# Fitting a minibinder to a MarR regulator

How does a small protein grip a surface that is part grease and part charge? This site, on a MarR-family DNA-binding transcriptional regulator from Actinomycetes, mixes nonpolar side chains with arginines, glutamates and threonines. A binder must cover the hydrocarbon while compensating the polar groups for any water they lose.

The target sequence is: MADEDELAVANRSGQVSADVASWPTGRLLSVAARVVEKRFEDFLAGCGLTHAGMITLHHLADGPRSQRELAVLCRVTDQTMSRTIEHLERGGHVARSQDRHDRRRTSVKITPAGRRALATVRREERESDVLLGAVEDYDHFRRQLMALIVAVTSAPDD

Our 94-residue helical minibinder starts as: SEEEELSEEEKERYEELIDEARDLMYEIEFLKLRGGDKEEFEELLEELFEVMEKLAINEEAYDEAAGLQIYINYWFDDEEVAKGFMKILKKVES

Backbone model:
Amino acid sequence: MADEDELAVANRSGQVSADVASWPTGRLLSVAARVVEKRFEDFLAGCGLTHAGMITLHHLADGPRSQRELAVLCRVTDQTMSRTIEHLERGGHVARSQDRHDRRRTSVKITPAGRRALATVRREERESDVLLGAVEDYDHFRRQLMALIVAVTSAPDD
Amino acid sequence: SEEEELSEEEKERYEELIDEARDLMYEIEFLKLRGGDKEEFEELLEELFEVMEKLAINEEAYDEAAGLQIYINYWFDDEEVAKGFMKILKKVES
Repeated sequence: MADEDELAVANRSGQVSADVASWPTGRLLSVAARVVEKRFEDFLAGCGLTHAGMITLHHLADGPRSQRELAVLCRVTDQTMSRTIEHLERGGHVARSQDRHDRRRTSVKITPAGRRALATVRREERESDVLLGAVEDYDHFRRQLMALIVAVTSAPDD
Repeated sequence: SEEEELSEEEKERYEELIDEARDLMYEIEFLKLRGGDKEEFEELLEELFEVMEKLAINEEAYDEAAGLQIYINYWFDDEEVAKGFMKILKKVES
């Protein structure tokens, strides 16, 4: 069995170099965006979260909120918000309680497990392990991406 | 085929609709970044609304469509976008 270094070199030489090296830059950008996005979604799923769940936890970071408040913040119906909260509760990320005097008021609070998941996801989104490990100078890479976006979206006459 | 259960072809079609929604989100973002034409923006939003309605009509995909709406509202943070999707959700829920 080839050692890891020989296997890694063979895979790069035989597959990655032949295909990727021949791609125009525009195609490289398109594929890279899809791969990074898919990796982030898979990462969320490994934490028991969707994008919707992550966003809902974000709104709970500073304290409990009612389901109605969350629905307003997420700009969805009460029914839609209730379904998202139910998924988060089944995953252990939030806890619900009802007001003893008004059952229509449901308070939602992030749990310690939910706070840990949110912190982990925020770090991965900000400092993607895929990008950090794949690029030699990540800060420079970021600056070049920002410059490209600005250049191609700017009005030429201004 | 015509069965109510999701066939492999129906699952593939819903994945295509989700991909279409994401492509439209990117096109709309590009337009917003360059300060684009309002008519062009409305046209792309209408396409996005149509894709999301197709997703939301199916009971098996409704929760995915609703969850995607939360993400889209967060992504754009735009009142017109949010109002359009609210109408879709209310229509399907009734």

Nothing here is measured in a lab: both the structures and the effects of substitutions are computed. Each candidate is made from, and compared with, the best design so far, which we call the working design.

## Helix 3 and its neighbours

We begin with G67P and I70G, both in binder helix 3. G67 only grazes target A52, while I70 nestles among target A52, I55, C74, V76 and T84. What does this pair do to recognition of the target?

Predicted recognition suffers, and no reliable bound arrangement emerges. Glycine removes a nonpolar side chain and proline tends to disrupt a helix, so either could be responsible. We keep the starting design.

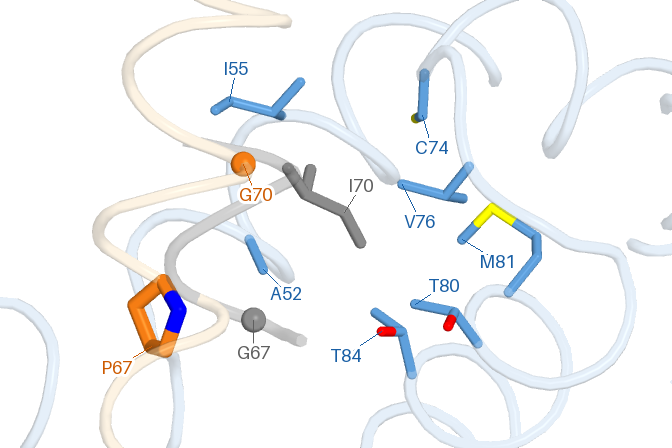
G67P and I70G are laid onto the earlier pose, with old side chains gray, new ones orange, and target residues, including A52, I55 and V76, blue. These views use one predicted model apiece and draw its polar contacts as dashes; a bond that most other predictions lack is treated as absent in the text.

Now take G67Y with E79D. Binder G67 has just that glancing contact with target A52, and E79, in binder helix 4, scarcely reaches target R75. Would this candidate outcompete the working design?

The prediction says it would, and both substitutions are carried forward. Y67 lies against target A52, T84 and H87, and D79 forms a salt bridge with target R75, although binder E93 loses its hydrogen bond to target T80. The added ring surface and the new charge pair may both contribute.

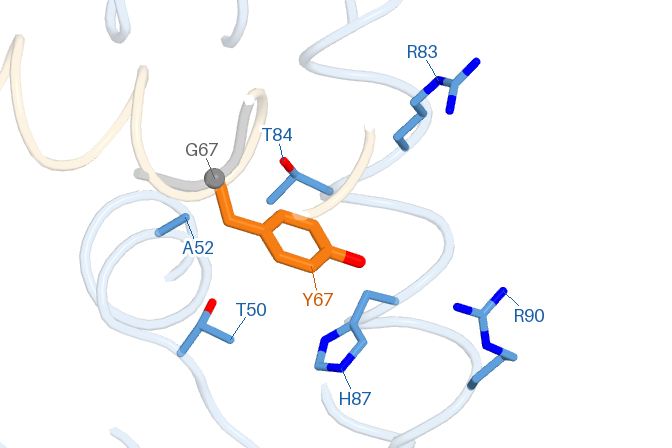
G67Y is shown with target residues including A52, R83, T84 and H87.

Binder N73, in helix 3, hydrogen-bonds to the backbone of target C74 and R75. Does N73Y improve on the working design?

No, predicted binding declines sharply, and the binder cannot be placed with confidence. Asparagine's small amide suits close pairing with a backbone, and tyrosine is probably too bulky to reproduce it.

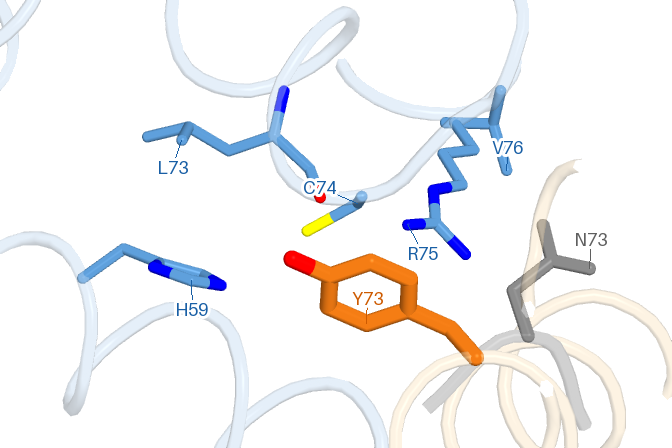
N73Y is overlaid on the earlier pose near target C74, R75 and V76.

Consider R34H with I70T. The binder's R34, in helix 1, rests on target T153, while I70 touches target A52, I55, C74, V76, T80 and T84. Does the pair weaken binding?

Yes, the predicted loss is large, with no dependable picture of the complex. A smaller, more polar threonine plausibly suits I70's largely nonpolar surroundings poorly, but we cannot separate its effect from the histidine's.

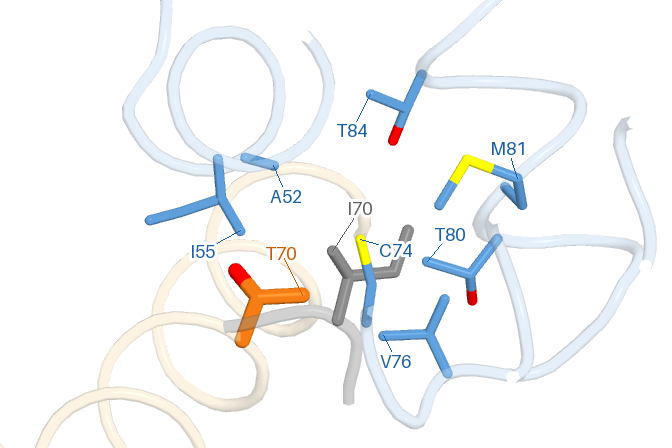
I70T appears among target residues including A52, I55, C74 and V76.

## Helices 1 and 4, and the tyrosines of helix 3

Next come R22K and M86K. R22, in binder helix 1, makes a salt bridge with target E41, and M86, in helix 4, lies on target V76 and T77. Do these substitutions affect binding?

They seem to: predicted binding improves greatly, and this becomes the working design. Each lysine keeps its predecessor's partners. Elsewhere, binder A66 and Y67 gain contact with target R83 and binder I70 reaches target M81, while Y67 leaves target A52. Helix 3 may be settling differently, though neither lysine alone can take the credit.

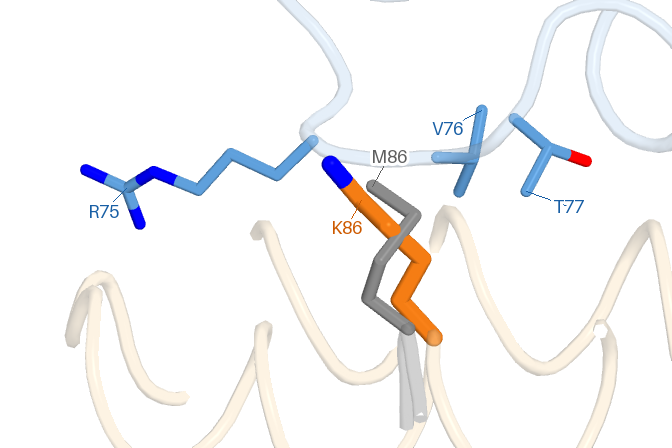
M86K is drawn beside target R75, V76 and T77.

Binder Y71, in helix 3, leans on target H51. What does Y71S do to affinity?

It lowers predicted affinity steeply, leaving the binder's placement uncertain. Serine keeps a hydroxyl but has neither the ring nor the reach, so it probably cannot cover the histidine.

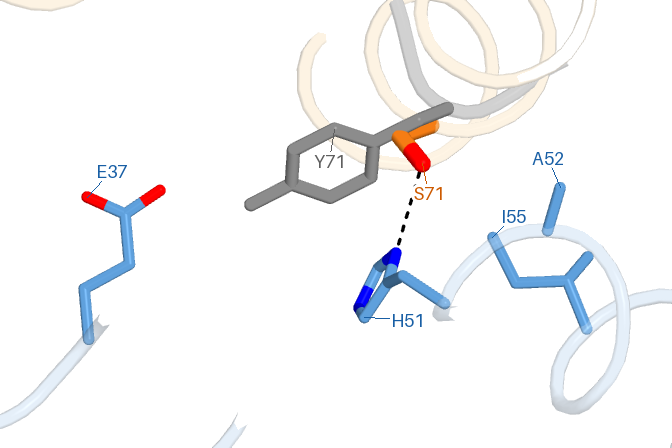
Y71S is shown with target E37, H51, A52 and I55.

Return to binder K86, lying across target V76 and T77. How does K86L change recognition?

Modelled recognition suffers badly. Leucine touches the same two residues, but the three helix 3 contacts gained with the lysines disappear. Others form, including a hydrogen bond from binder Y26 to target E37, evidently without compensating. The local contacts do not explain this; perhaps lysine's flexible stem and charged tip suit this spot better than a wholly nonpolar side chain.

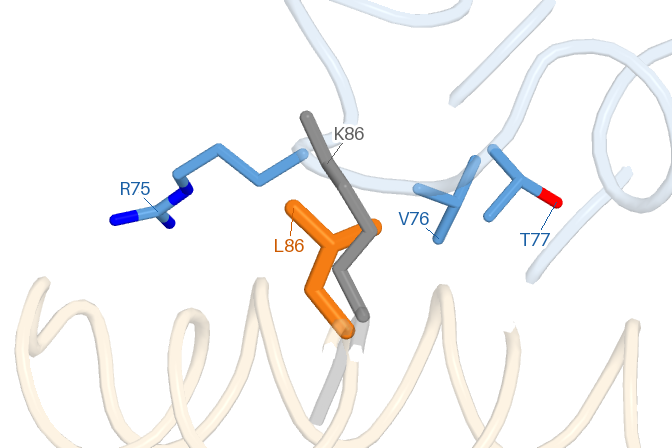
K86L appears next to target R75, V76 and T77.

Suppose we combine Y71N and A82Q. Binder Y71 contacts target H51, and A82, in binder helix 4, sits against target R75. Would this candidate beat the working design to the target?

No, it is expected to lose by a wide margin, and no trustworthy complex results. Losing the ring again fits what we see with serine, although the larger glutamine might also crowd target R75.

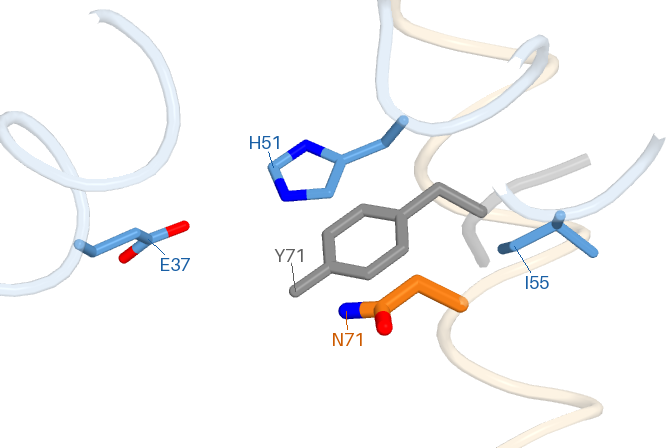
Y71N is drawn with target E37, H51 and I55.

Binder Y67 now spreads over target T50, R83, T84 and H87. Is binding better with Y67G?

No, computed binding declines. Glycine merely brushes target A52, and binder A66 loses target R83, despite gains elsewhere such as a salt bridge from binder K22 to target E37. This single substitution shows that the tyrosine itself contributes, most likely through its broad surface.

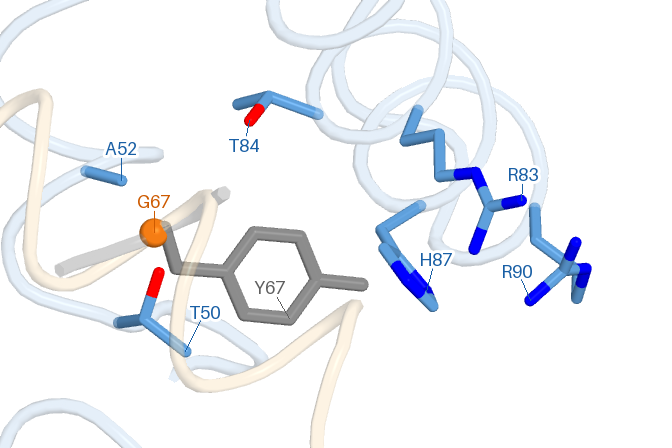
Y67G is shown with target residues including T50, R83, T84 and H87.

## Around the target's loop

Our next pair is D77K and E93L. D77, in a binder loop, forms a salt bridge with target R75. E93, in binder helix 4, hydrogen-bonds to target T77 and T80 and touches target Q79. Do these substitutions weaken binding?

Yes, severely in the prediction, which settles on no clear bound position. Lysine would put a positive charge near an arginine, and leucine's side chain cannot hydrogen-bond to threonines. Either could account for the loss.

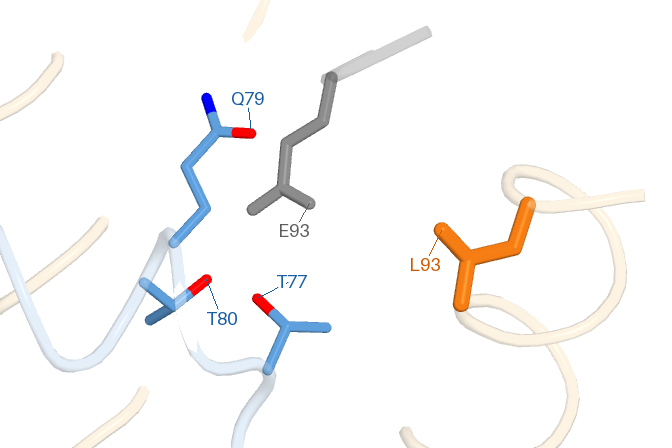
E93L is laid onto the earlier pose beside target T77, Q79 and T80.

Now try Q69Y with E93N. Q69, in binder helix 3, touches target V76, while E93 has the same partners, target T77, Q79 and T80. Does this pair make a difference?

It appears to: modelled binding is much weaker, and the new contacts cannot be read reliably. Asparagine is polar but may be too short to reach both threonines, and tyrosine may crowd the target's loop. The two effects remain entangled.

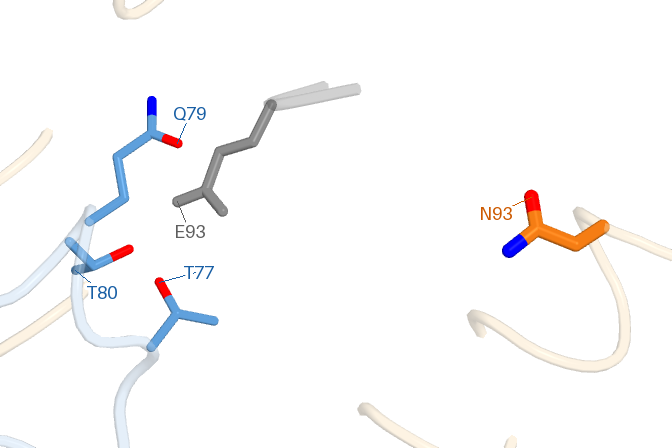
E93N is overlaid on the earlier pose with target T77, Q79 and T80.

## The binder's loops and the face of helix 3

E3 lies in a loop at the binder's amino terminus and has no lasting contact with the target. What does E3Y do to affinity?

It raises predicted affinity, so Y3 joins the working design. The tyrosine makes no lasting contact either, so the contacts leave this gain unexplained.

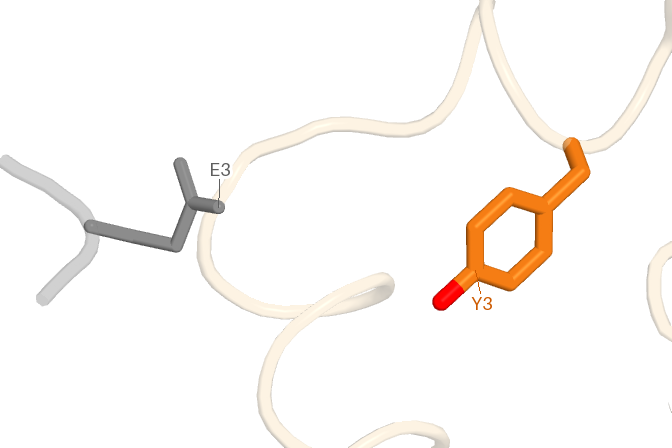
E3Y is shown with the old binder laid onto the new pose and no target residue close enough to draw.

Take E59P with Y67D. E59, in a binder loop, has no stable target partner, while binder Y67 covers target T50, A52, R83, T84 and H87. What happens to recognition?

It is predicted to suffer. D67 retains only target T50 and A52. Binder A66 loses target T80 and R83, and binder I70 loses target M81, though binder D63 gains a hydrogen bond to target H87. Reduced packing is a likely cause, but the proline may contribute.

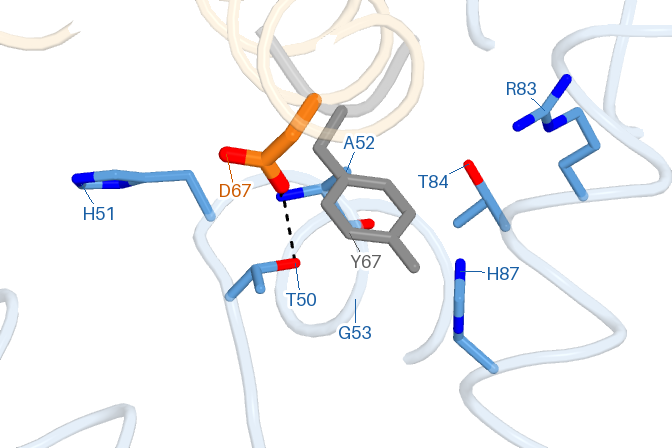
Y67D appears with target residues including T50, A52, R83 and H87.

Now pair Y67D with A61V. Y67 starts with those same partners, and A61, in a binder loop, has no persistent target contact. Would this candidate outcompete the working design?

No, it is predicted to fall far behind. D67 hydrogen-bonds to target T50 and to the backbone of target H51 and A52, but the ring's contacts with target R83, T84 and H87 are gone. Binder A66 and Q69 also lose packing. The hydrogen bonds apparently do not repay these losses, although the valine's share is unknown.

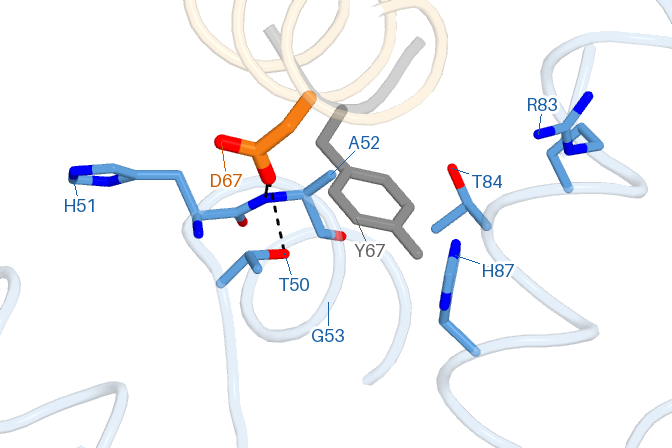
Y67D is drawn with target residues including T50, H51, A52 and T84.

Consider N73R with Y74S, both in binder helix 3. N73 hydrogen-bonds to the backbone of target C74 and R75, and Y74 rests on target I55. Does this version bind better than the working design?

No, computed binding drops heavily, with no convincing arrangement of the two chains. Arginine probably disrupts the backbone pairing while bringing positive charge near target R75, and serine would cover less of target I55. Either or both may be at fault.

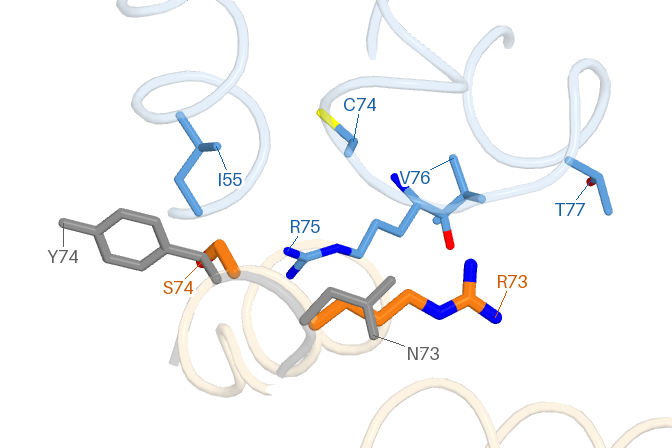
N73R and Y74S are laid onto the earlier pose near target I55, C74, R75 and V76.

## The whole interface

The best design carries E3Y, R22K, G67Y, E79D and M86K. Its interface is modelled with confidence, and its predicted binding is far better than the starting design's.

Its sequence is: SEYEELSEEEKERYEELIDEAKDLMYEIEFLKLRGGDKEEFEELLEELFEVMEKLAINEEAYDEAAYLQIYINYWFDDDEVAKGFKKILKKVES

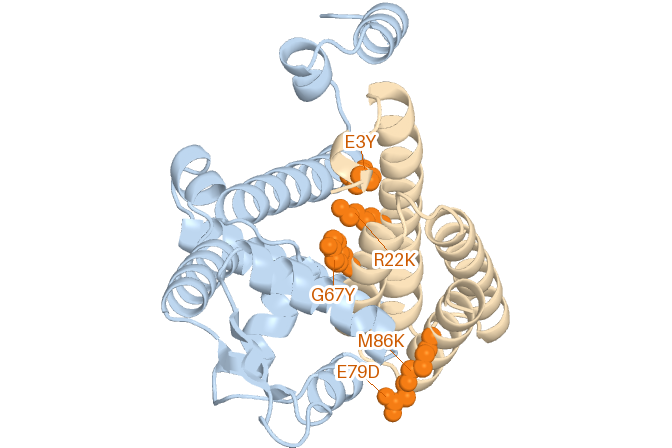
The final complex shows the target in pale blue and the binder in pale orange, with side chains that differ from the start as orange spheres.

So what does this target want? On binder helix 3, the predictions favor tyrosine at 67 to cover target R83, T84 and H87, tyrosine at 71 to meet target H51 and, in the final model, hydrogen-bond to target E37, and a compact asparagine at 73 for the target's backbone. On helix 4, they favor lysine over leucine at 86. Single substitutions support each of these choices.

The rest of the interface evidence comes from paired substitutions and is less certain. It favors a nonpolar isoleucine at binder position 70, aspartates at 77 and 79 facing target R75, glutamate at 93 for target T77 and T80, and a positive residue at 22 opposite target E41. The predictions argue against shrinking the large side chains of helix 3, enlarging binder N73, or placing positive charge at binder positions 73 and 77, beside target R75.